# A nanobody against a NIPSNAP domain-containing protein

The target is a NIPSNAP domain-containing protein from Pseudomonadota, or possibly one domain of it. Its binding site spans helices, strands and adjoining loops.

Target sequence: MSIFMKATITVNAYKCNEFVEVLLSDLVPLLEEQGWKLHGCFVERFGSVKPAVVIDIWEMEDMAHVERVMKGDAYRNDPRYLRALPVVGAAVIEESLTFMEKRGGSLVCVYD

Starting nanobody: QGQLVESGGGLVQPGGSLRLSCADAGDNFEDYAMAWYRQAPGKERELVARIYDSGSTYYADFVKGRFTISRDNAKSTLYLQMNSLKPEDTAMYYCARIDISGLWLVRFYWGQGTRVTVSA

Computed backbone of the complex, before any changes:
């Protein structure tokens, strides 16, 4: 039974683009190698002077898998994570993680 | 605010050794990842070594084999044993407490630094 996680990330607005670049290029591949699947990375678009908000939606096998990845040092010792860490530390102000059940619908690719 | 106080820096000749210490006056030392960073004049601050609360360690490529990071949770103290020092190791060395929570939330807490100078 899959578990879904929403990461709501409050970031410094001036560092948001750099954070998202590093997230998608360095950090997402690390977690996908651990078996997590990114369904989407979203940036809230309005509110120019407030901290920016980035939302990630992840799918994982179960809570035991979440714990193994989050408690393990494998992705946090990877050079990609270590390289990204200064950008992450400078950009991220707050983070909220919410675990969710999927009750219906599908996340589908939109074809042109 | 926990305070991090580094000590053990100084002037040493090439090939010499120093042991850096970092005392953490804050609470819950054992729950944090800790690290040593260094910054030479005109350069960016760079990771030297990290030790997680689990005891797992990581070393930057340029220092593996010469430096050893360790922690004493009973004394709330982080150490860096530096052997076979080279002139290029000359820098300000900073202790860092790293609060890694959740997925992307990372907080760095820095000490004042201790200077290491390697020269004849």
């Amino acid at each position: 039974m899959s578990i879904f996680m929403k990461a709501t990330i409050t970031v410094n607005a001036y560092k948001c683009n750099e954070f998202v670049e590093v997230l998608l290029s360095d950090l997402v591949p690390l977690l996908e190698e651990q078996g997590w699947k990114l369904h989407g990375c979203f940036v809230e678009r309005f509110g120019s002077v407030k901290p920016a908000v980035v939302i990630d939606i992840w799918e994982m096998e179960d809570m035991a898998h979440v714990e193994r990845v989050m408690k393990g040092d494998a992705y946090r010792n990877d050079p990609r994570y270590l390289r990204a860490l200064p950008v992450v530390g400078a950009a991220v102000i707050e983070e909220s993680l919410t675990f969710m059940e999927k009750r219906g619908g599908s996340l589908v690719c939109v074809y042109d | 605010q926990g305070q991090l106080v580094e000590s053990g820096g100084g002037l040493v000749q090439p090939g010499g050794s120093l042991r850096l210490s970092c005392a953490d006056a804050g609470d819950n030392f054992e729950d944090y990842a800790m690290a040593w960073y260094r910054q030479a004049p005109g350069k960016e601050r760079e990771l030297v070594a990290r030790i997680y609360d689990s005891g797992s360690t990581y070393y930057a490529d340029f220092v593996k084999g010469r430096f050893t990071i360790s922690r004493d949770n009973a004394k709330s103290t982080l150490y860096l044993q530096m052997n076979s020092l080279k002139p290029e190791d000359t820098a300000m060395y900073y202790c860092a407490r790293i609060d890694i929570s959740g997925l992307w939330l990372v907080r760095f807490y820095w000490g004042q630094g201790t200077r290491v100078t390697v020269s004849a």

Residues are numbered sequentially along each chain, not by an antibody scheme. All structures and changes in binding are predicted, not measured. Each variant is compared with its parent, the best design so far. The starting nanobody has no reliably modelled pose.

1. Introducing S56R/L103K/L105I into the binder lowers its predicted affinity. Positive charges enter CDR2 at position 56 and CDR3 at 103, while a nearby leucine becomes β-branched. Neither design has a dependable pose, so contacts cannot explain the loss.

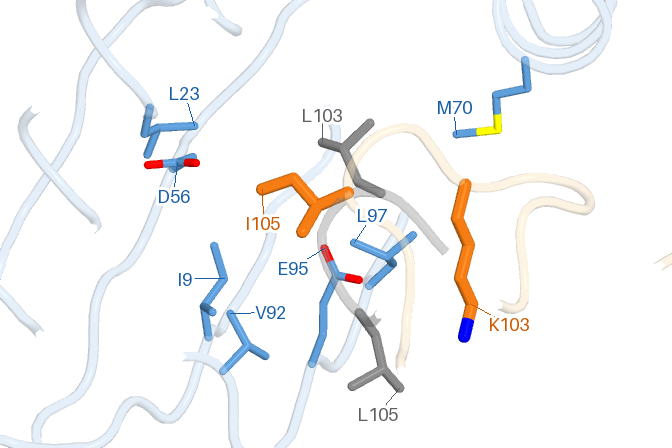
L103K/L105I near target I9, D56, M70 and E95, with old side chains gray, new ones orange and target residues blue. Throughout, dashed lines are the polar contacts of just the one model drawn; some don't hold up in repeat predictions, and the text doesn't count them.

2. For this binder, L103I/V106Y is predicted to hinder binding. These CDR3 substitutions move a branch point and add an aromatic ring. The pose remains unresolved, and the starting design remains the parent.

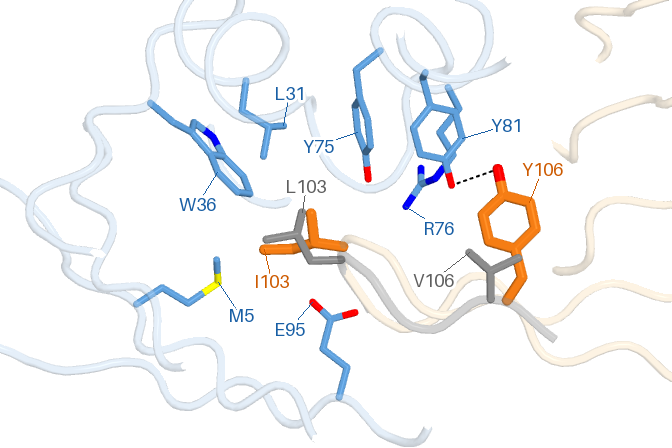
L103I/V106Y with target L31, W36, Y81 and E95.

3. When A33E/S54K is introduced into the parent, predicted binding improves. A defined pose emerges, in which E33 of CDR1 forms a salt bridge with target R76, while K54 of CDR2 finds no lasting partner. Charge pairing plausibly helps, although neither substitution is tested alone. Both are carried forward.

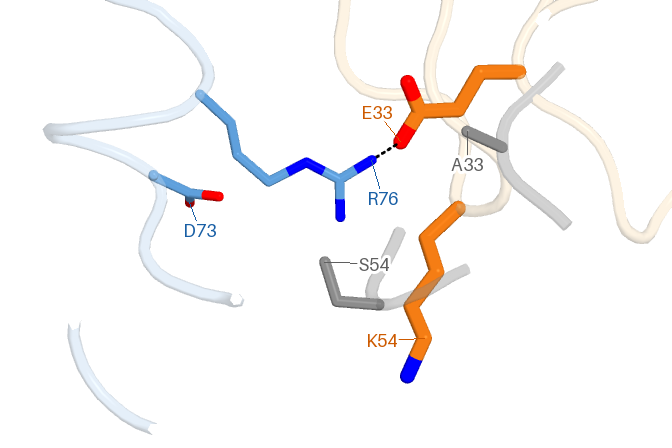
A33E/S54K with target D73 and R76.

4. The Y58H/G102L/L103F variant loses much of its predicted affinity. In the parent, Y58 of CDR2 rests on target L82, G102 grazes target M70 and E95, and L103 lies against target W36, M70 and L97, with a backbone hydrogen bond to E95. The variant cannot be placed reliably. Enlarging adjacent CDR3 residues may crowd this hydrophobic patch.

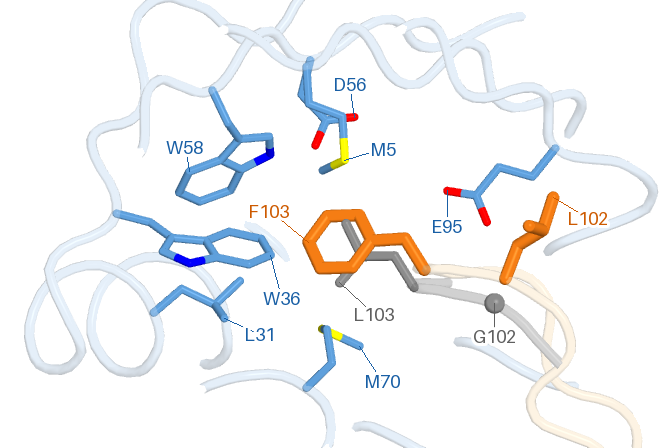
L103F/G102L with target W36, W58, M70 and E95.

5. The E33M/W104F variant is predicted to bind about as well as the parent, which is retained. M33 gives up the salt bridge and only brushes target L85. In CDR3, F104 keeps tryptophan's contacts with target I9, L23, L27 and L31 and the backbone bond to E95, but loses F19 and the hydrogen bond to D56. Elsewhere, binder L103 gains target L31, binder L47 leaves target L82, and binder Y52 loses its bond to target N77. Binder R50 also escapes the like charge of target R76. The lost polar contacts thus seem either dispensable or compensated.

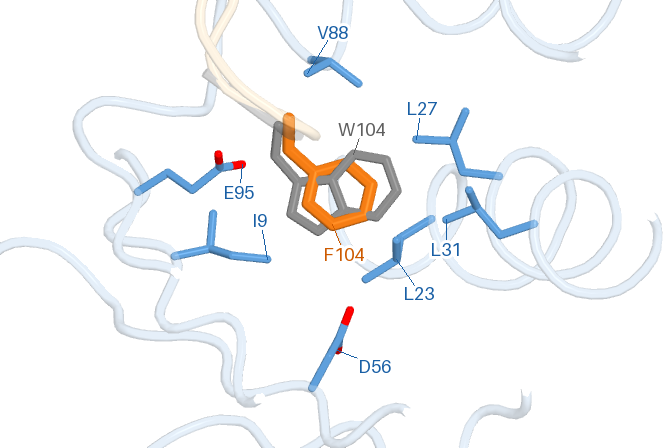
W104F with target I9, L23, L27, L31 and D56.

6. Following R50P/L103G/F108L, the complex shows severely impaired predicted binding. The parent's R50, in CDR2, leans on target L82, and F108, in CDR3, covers target L85 and P86. Proline constrains the backbone, glycine removes the side chain at 103, and leucine offers less surface at 108. Any of these could explain why no clear pose survives.

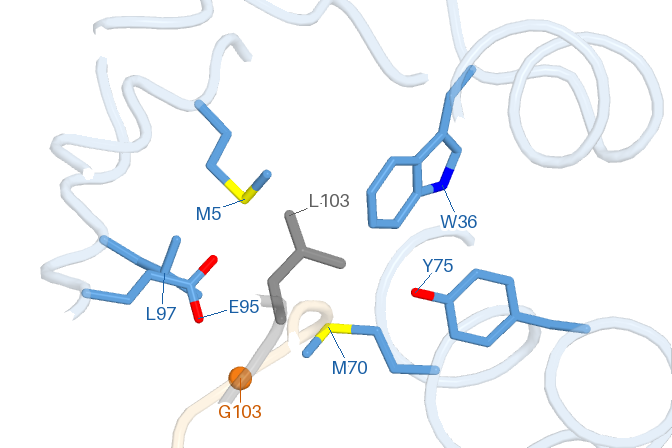
L103G with target W36, M70, E95 and L97.

7. Introducing Y52T/D53E into the binder greatly raises its predicted affinity. In CDR2, Y52 packs against and hydrogen-bonds to target N77, whereas the smaller T52 lies against target R76, and binder S56 now bonds to N77. D53 has no stable contact, but E53, longer by a methylene, forms a salt bridge with R76. The pair probably fits this arginine better in both shape and charge. This variant becomes the parent.

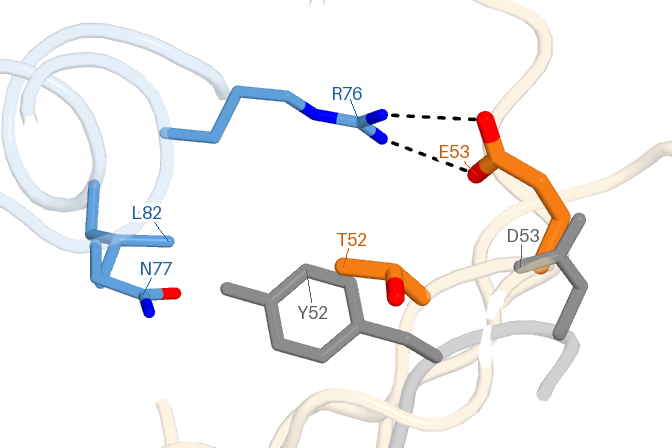
Y52T/D53E with target R76, N77 and L82.

8. For this binder, T52D/G102Y is expected to hinder binding. D52 trades packing on target R76 for a position near target D73, where repulsion is likely. Y102 makes fuller contact than glycine, reaching target E95 and L97, and binder W104 also gains packing on E95. However, binder L103 and L105 lose their packing on L97 and E95, respectively, so the ring may be displacing its neighbours.

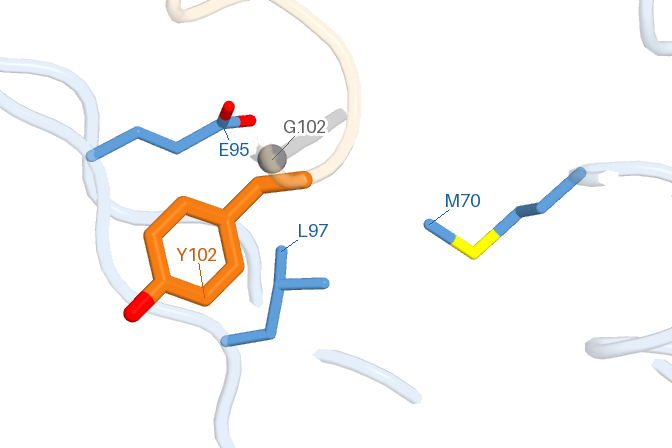
G102Y with target M70, E95 and L97.

9. When I98N/L103G/F108Y is introduced into the parent, predicted binding declines sharply. In CDR3, N98 exchanges packing on target L85 for a hydrogen bond to Y81, and Y108 meets target L85 and G89 instead of L85 and P86. G103 merely skims target E95 and L97. The pose shifts: binder W104 gains target M5 but loses I9, F19 and D56, and binder K54 approaches the like-charged target R76. New hydrogen bonds, including one from binder E33 to target Y81, apparently cannot replace the lost hydrophobic fit.

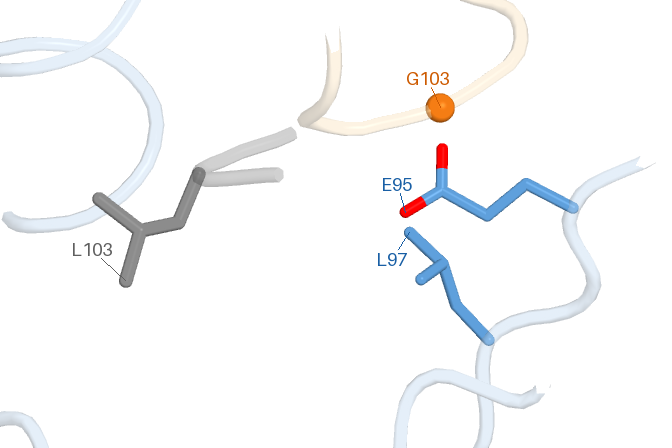
L103G with target E95 and L97, the parent laid onto the new pose.

10. The Y58R/V106I variant roughly keeps its predicted affinity. R58 preserves contact with target L82 and adds N77. I106 retains valine's contacts with target L85 and G89 and, like binder W104, now reaches target V88. More contact evidently need not mean a better design, and the parent stands.

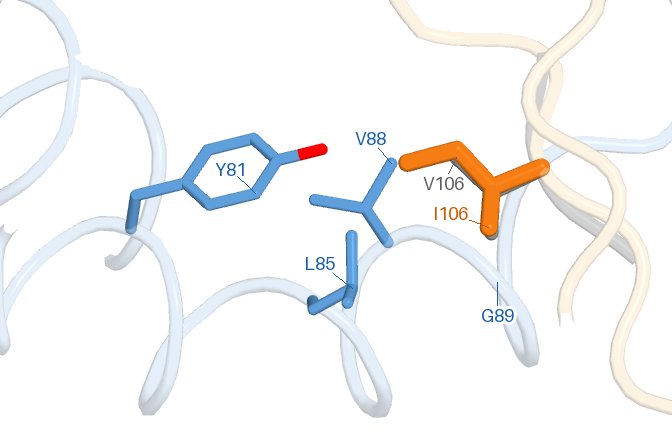
V106I with target Y81, L85, V88 and G89.

11. The G102S/W104G/R107K variant is predicted to be a far worse binder than the parent. It has no trustworthy pose. The parent's R107, in CDR3, hydrogen-bonds to the backbone of target V92 and I93, while G102 makes only marginal contact. Removing the W104 ring from the target's aliphatic cluster is the likeliest cause, though it is not isolated here.

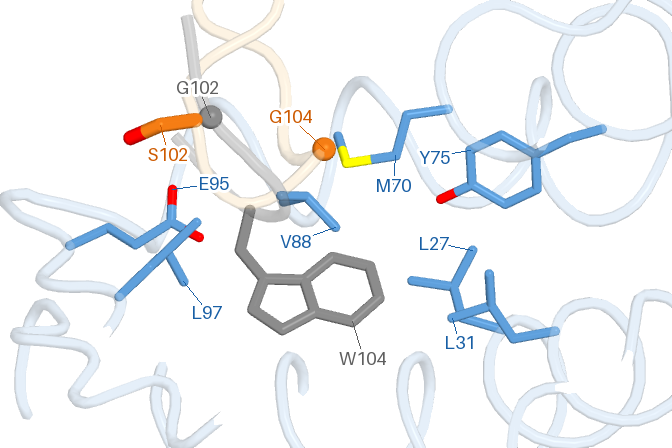
W104G/G102S with target L27, L31, M70 and E95, the variant laid onto the parent's pose.

12. Following I98Y/L103H, the modelled complex shows greatly impaired binding. Y98 still lies on target L85. H103 keeps target W36, L97 and the backbone bond to E95, and exchanges M70 for M5 and W58, while binder L105 loses its packing on E95. Burying a polar imidazole among hydrophobic groups may be costly, as may the added bulk at 98.

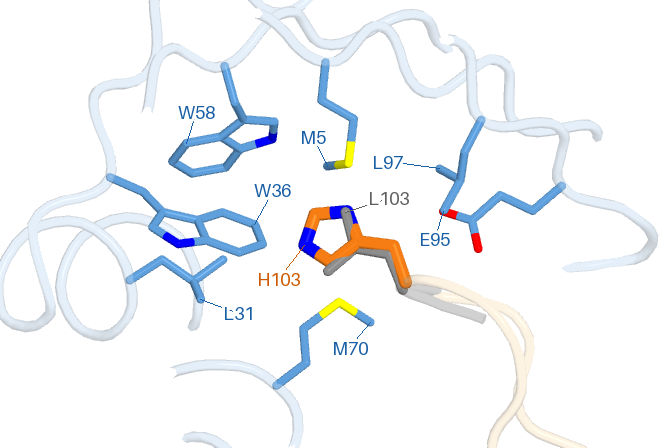
L103H with target M5, W36, W58, M70 and L97.

13. Introducing D31K/K54N/R107K into the binder raises its predicted affinity. Position 31, in CDR1, has no persistent contact before or after. N54 gives up lysine's hydrogen bond to the backbone of target K71, and K107 releases target V92 and I93. Binder Y58 gains target P79, while binder S56 loses its bond to target N77. These contacts do not explain the improvement. All three substitutions are carried forward.

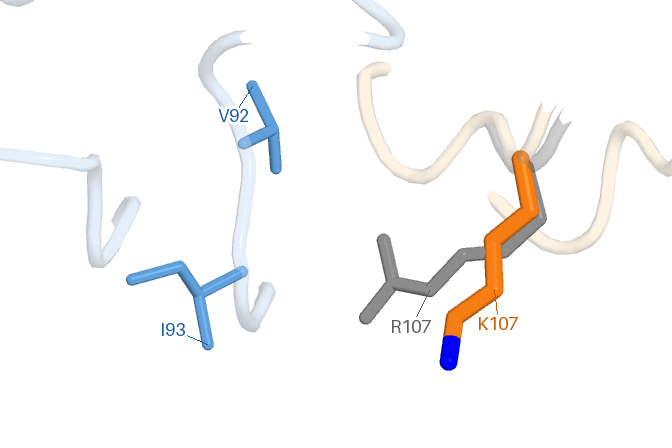
R107K with target V92 and I93.

14. For this binder, S56Y/L103S/V106T strongly hinders predicted binding. Tyrosine adds bulk where S56 lightly touches target D73 and N77, and hydroxyl groups enter the hydrophobic contacts made by L103 and V106. The pose becomes uncertain, perhaps because small polar side chains match the surfaces around target W36 and L85 poorly.

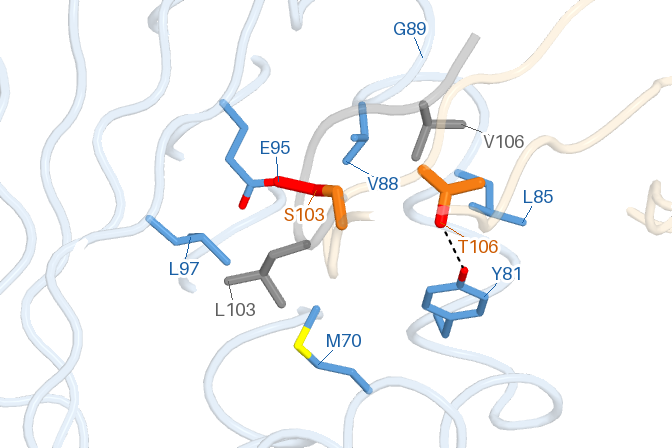
L103S/V106T with target M70, L85, G89 and L97.

15. When I100L/L105F is introduced into the parent, computed binding declines. In CDR3, L100 settles on target L85, which isoleucine only grazes along with R76 and Y81. F105 keeps leucine's contacts with target E95 and adds V92 and I93. Binder W104 gains target W58 but loses its bond to D56. Since variant 5 tolerates losing that bond, a subtle reseating of the loop may matter more.

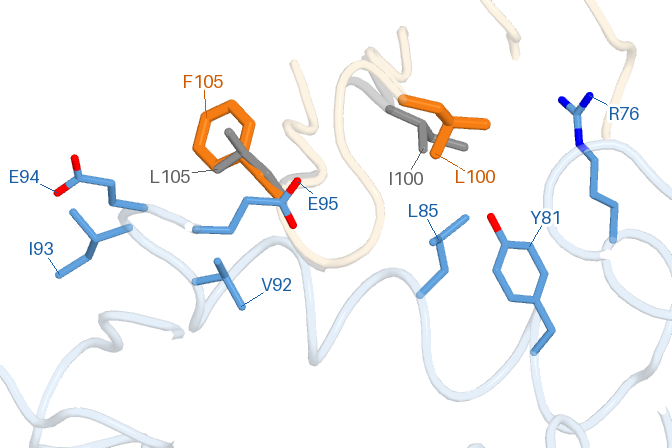
L105F/I100L with target L85, V92, I93 and E95.

16. The L103E/W104H variant suffers a large loss of predicted affinity. No convincing pose remains. A carboxylate replaces the leucine beside target W36, M70 and L97, and a smaller, polar ring replaces the indole beside target I9, L23, L27 and L31. Both are probably costly to remove from water.

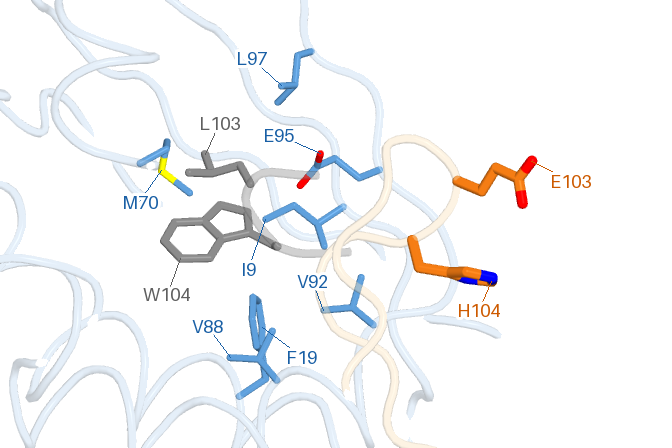
W104H/L103E with target I9, M70, E95 and L97, the variant laid onto the parent's pose.

The best design is variant 13, which differs from the start by D31K/A33E/Y52T/D53E/S54N/R107K. It is predicted to bind far better than the start, and its interface is modelled with confidence.

Final sequence: QGQLVESGGGLVQPGGSLRLSCADAGDNFEKYEMAWYRQAPGKERELVARITENGSTYYADFVKGRFTISRDNAKSTLYLQMNSLKPEDTAMYYCARIDISGLWLVKFYWGQGTRVTVSA

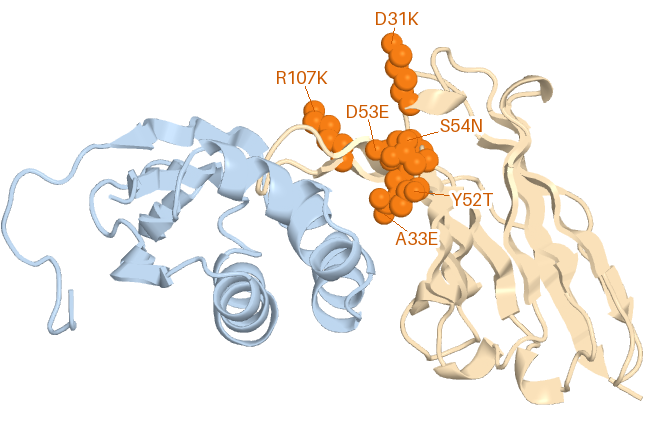
The final complex, with the target pale blue, the binder pale orange and side chains that differ from the start as orange spheres.

Against this target, the predictions favor a hydrophobic CDR3 whose backbone at 103–105 hydrogen-bonds to target E95. Leucine is preferred at 103, against target W36, M70 and L97: every variant replacing it fares worse, although none changes it alone. Position 104 suits a large hydrophobic aromatic, tryptophan or phenylalanine. Binder I98, valine or isoleucine at 106, and F108 cover the target helix around L85. Binder Y58 and framework L47 extend this contact to target L82, and framework Y37 to target P86.

Around target R76, the predictions favor threonine at binder position 52 together with glutamate at 53. Glutamate at 33 also pairs with this arginine but appears replaceable. They disfavor glycine or strongly polar residues at 103 and 104 and, less certainly, added bulk at 102 or 105 and an acid at 52 beside target D73.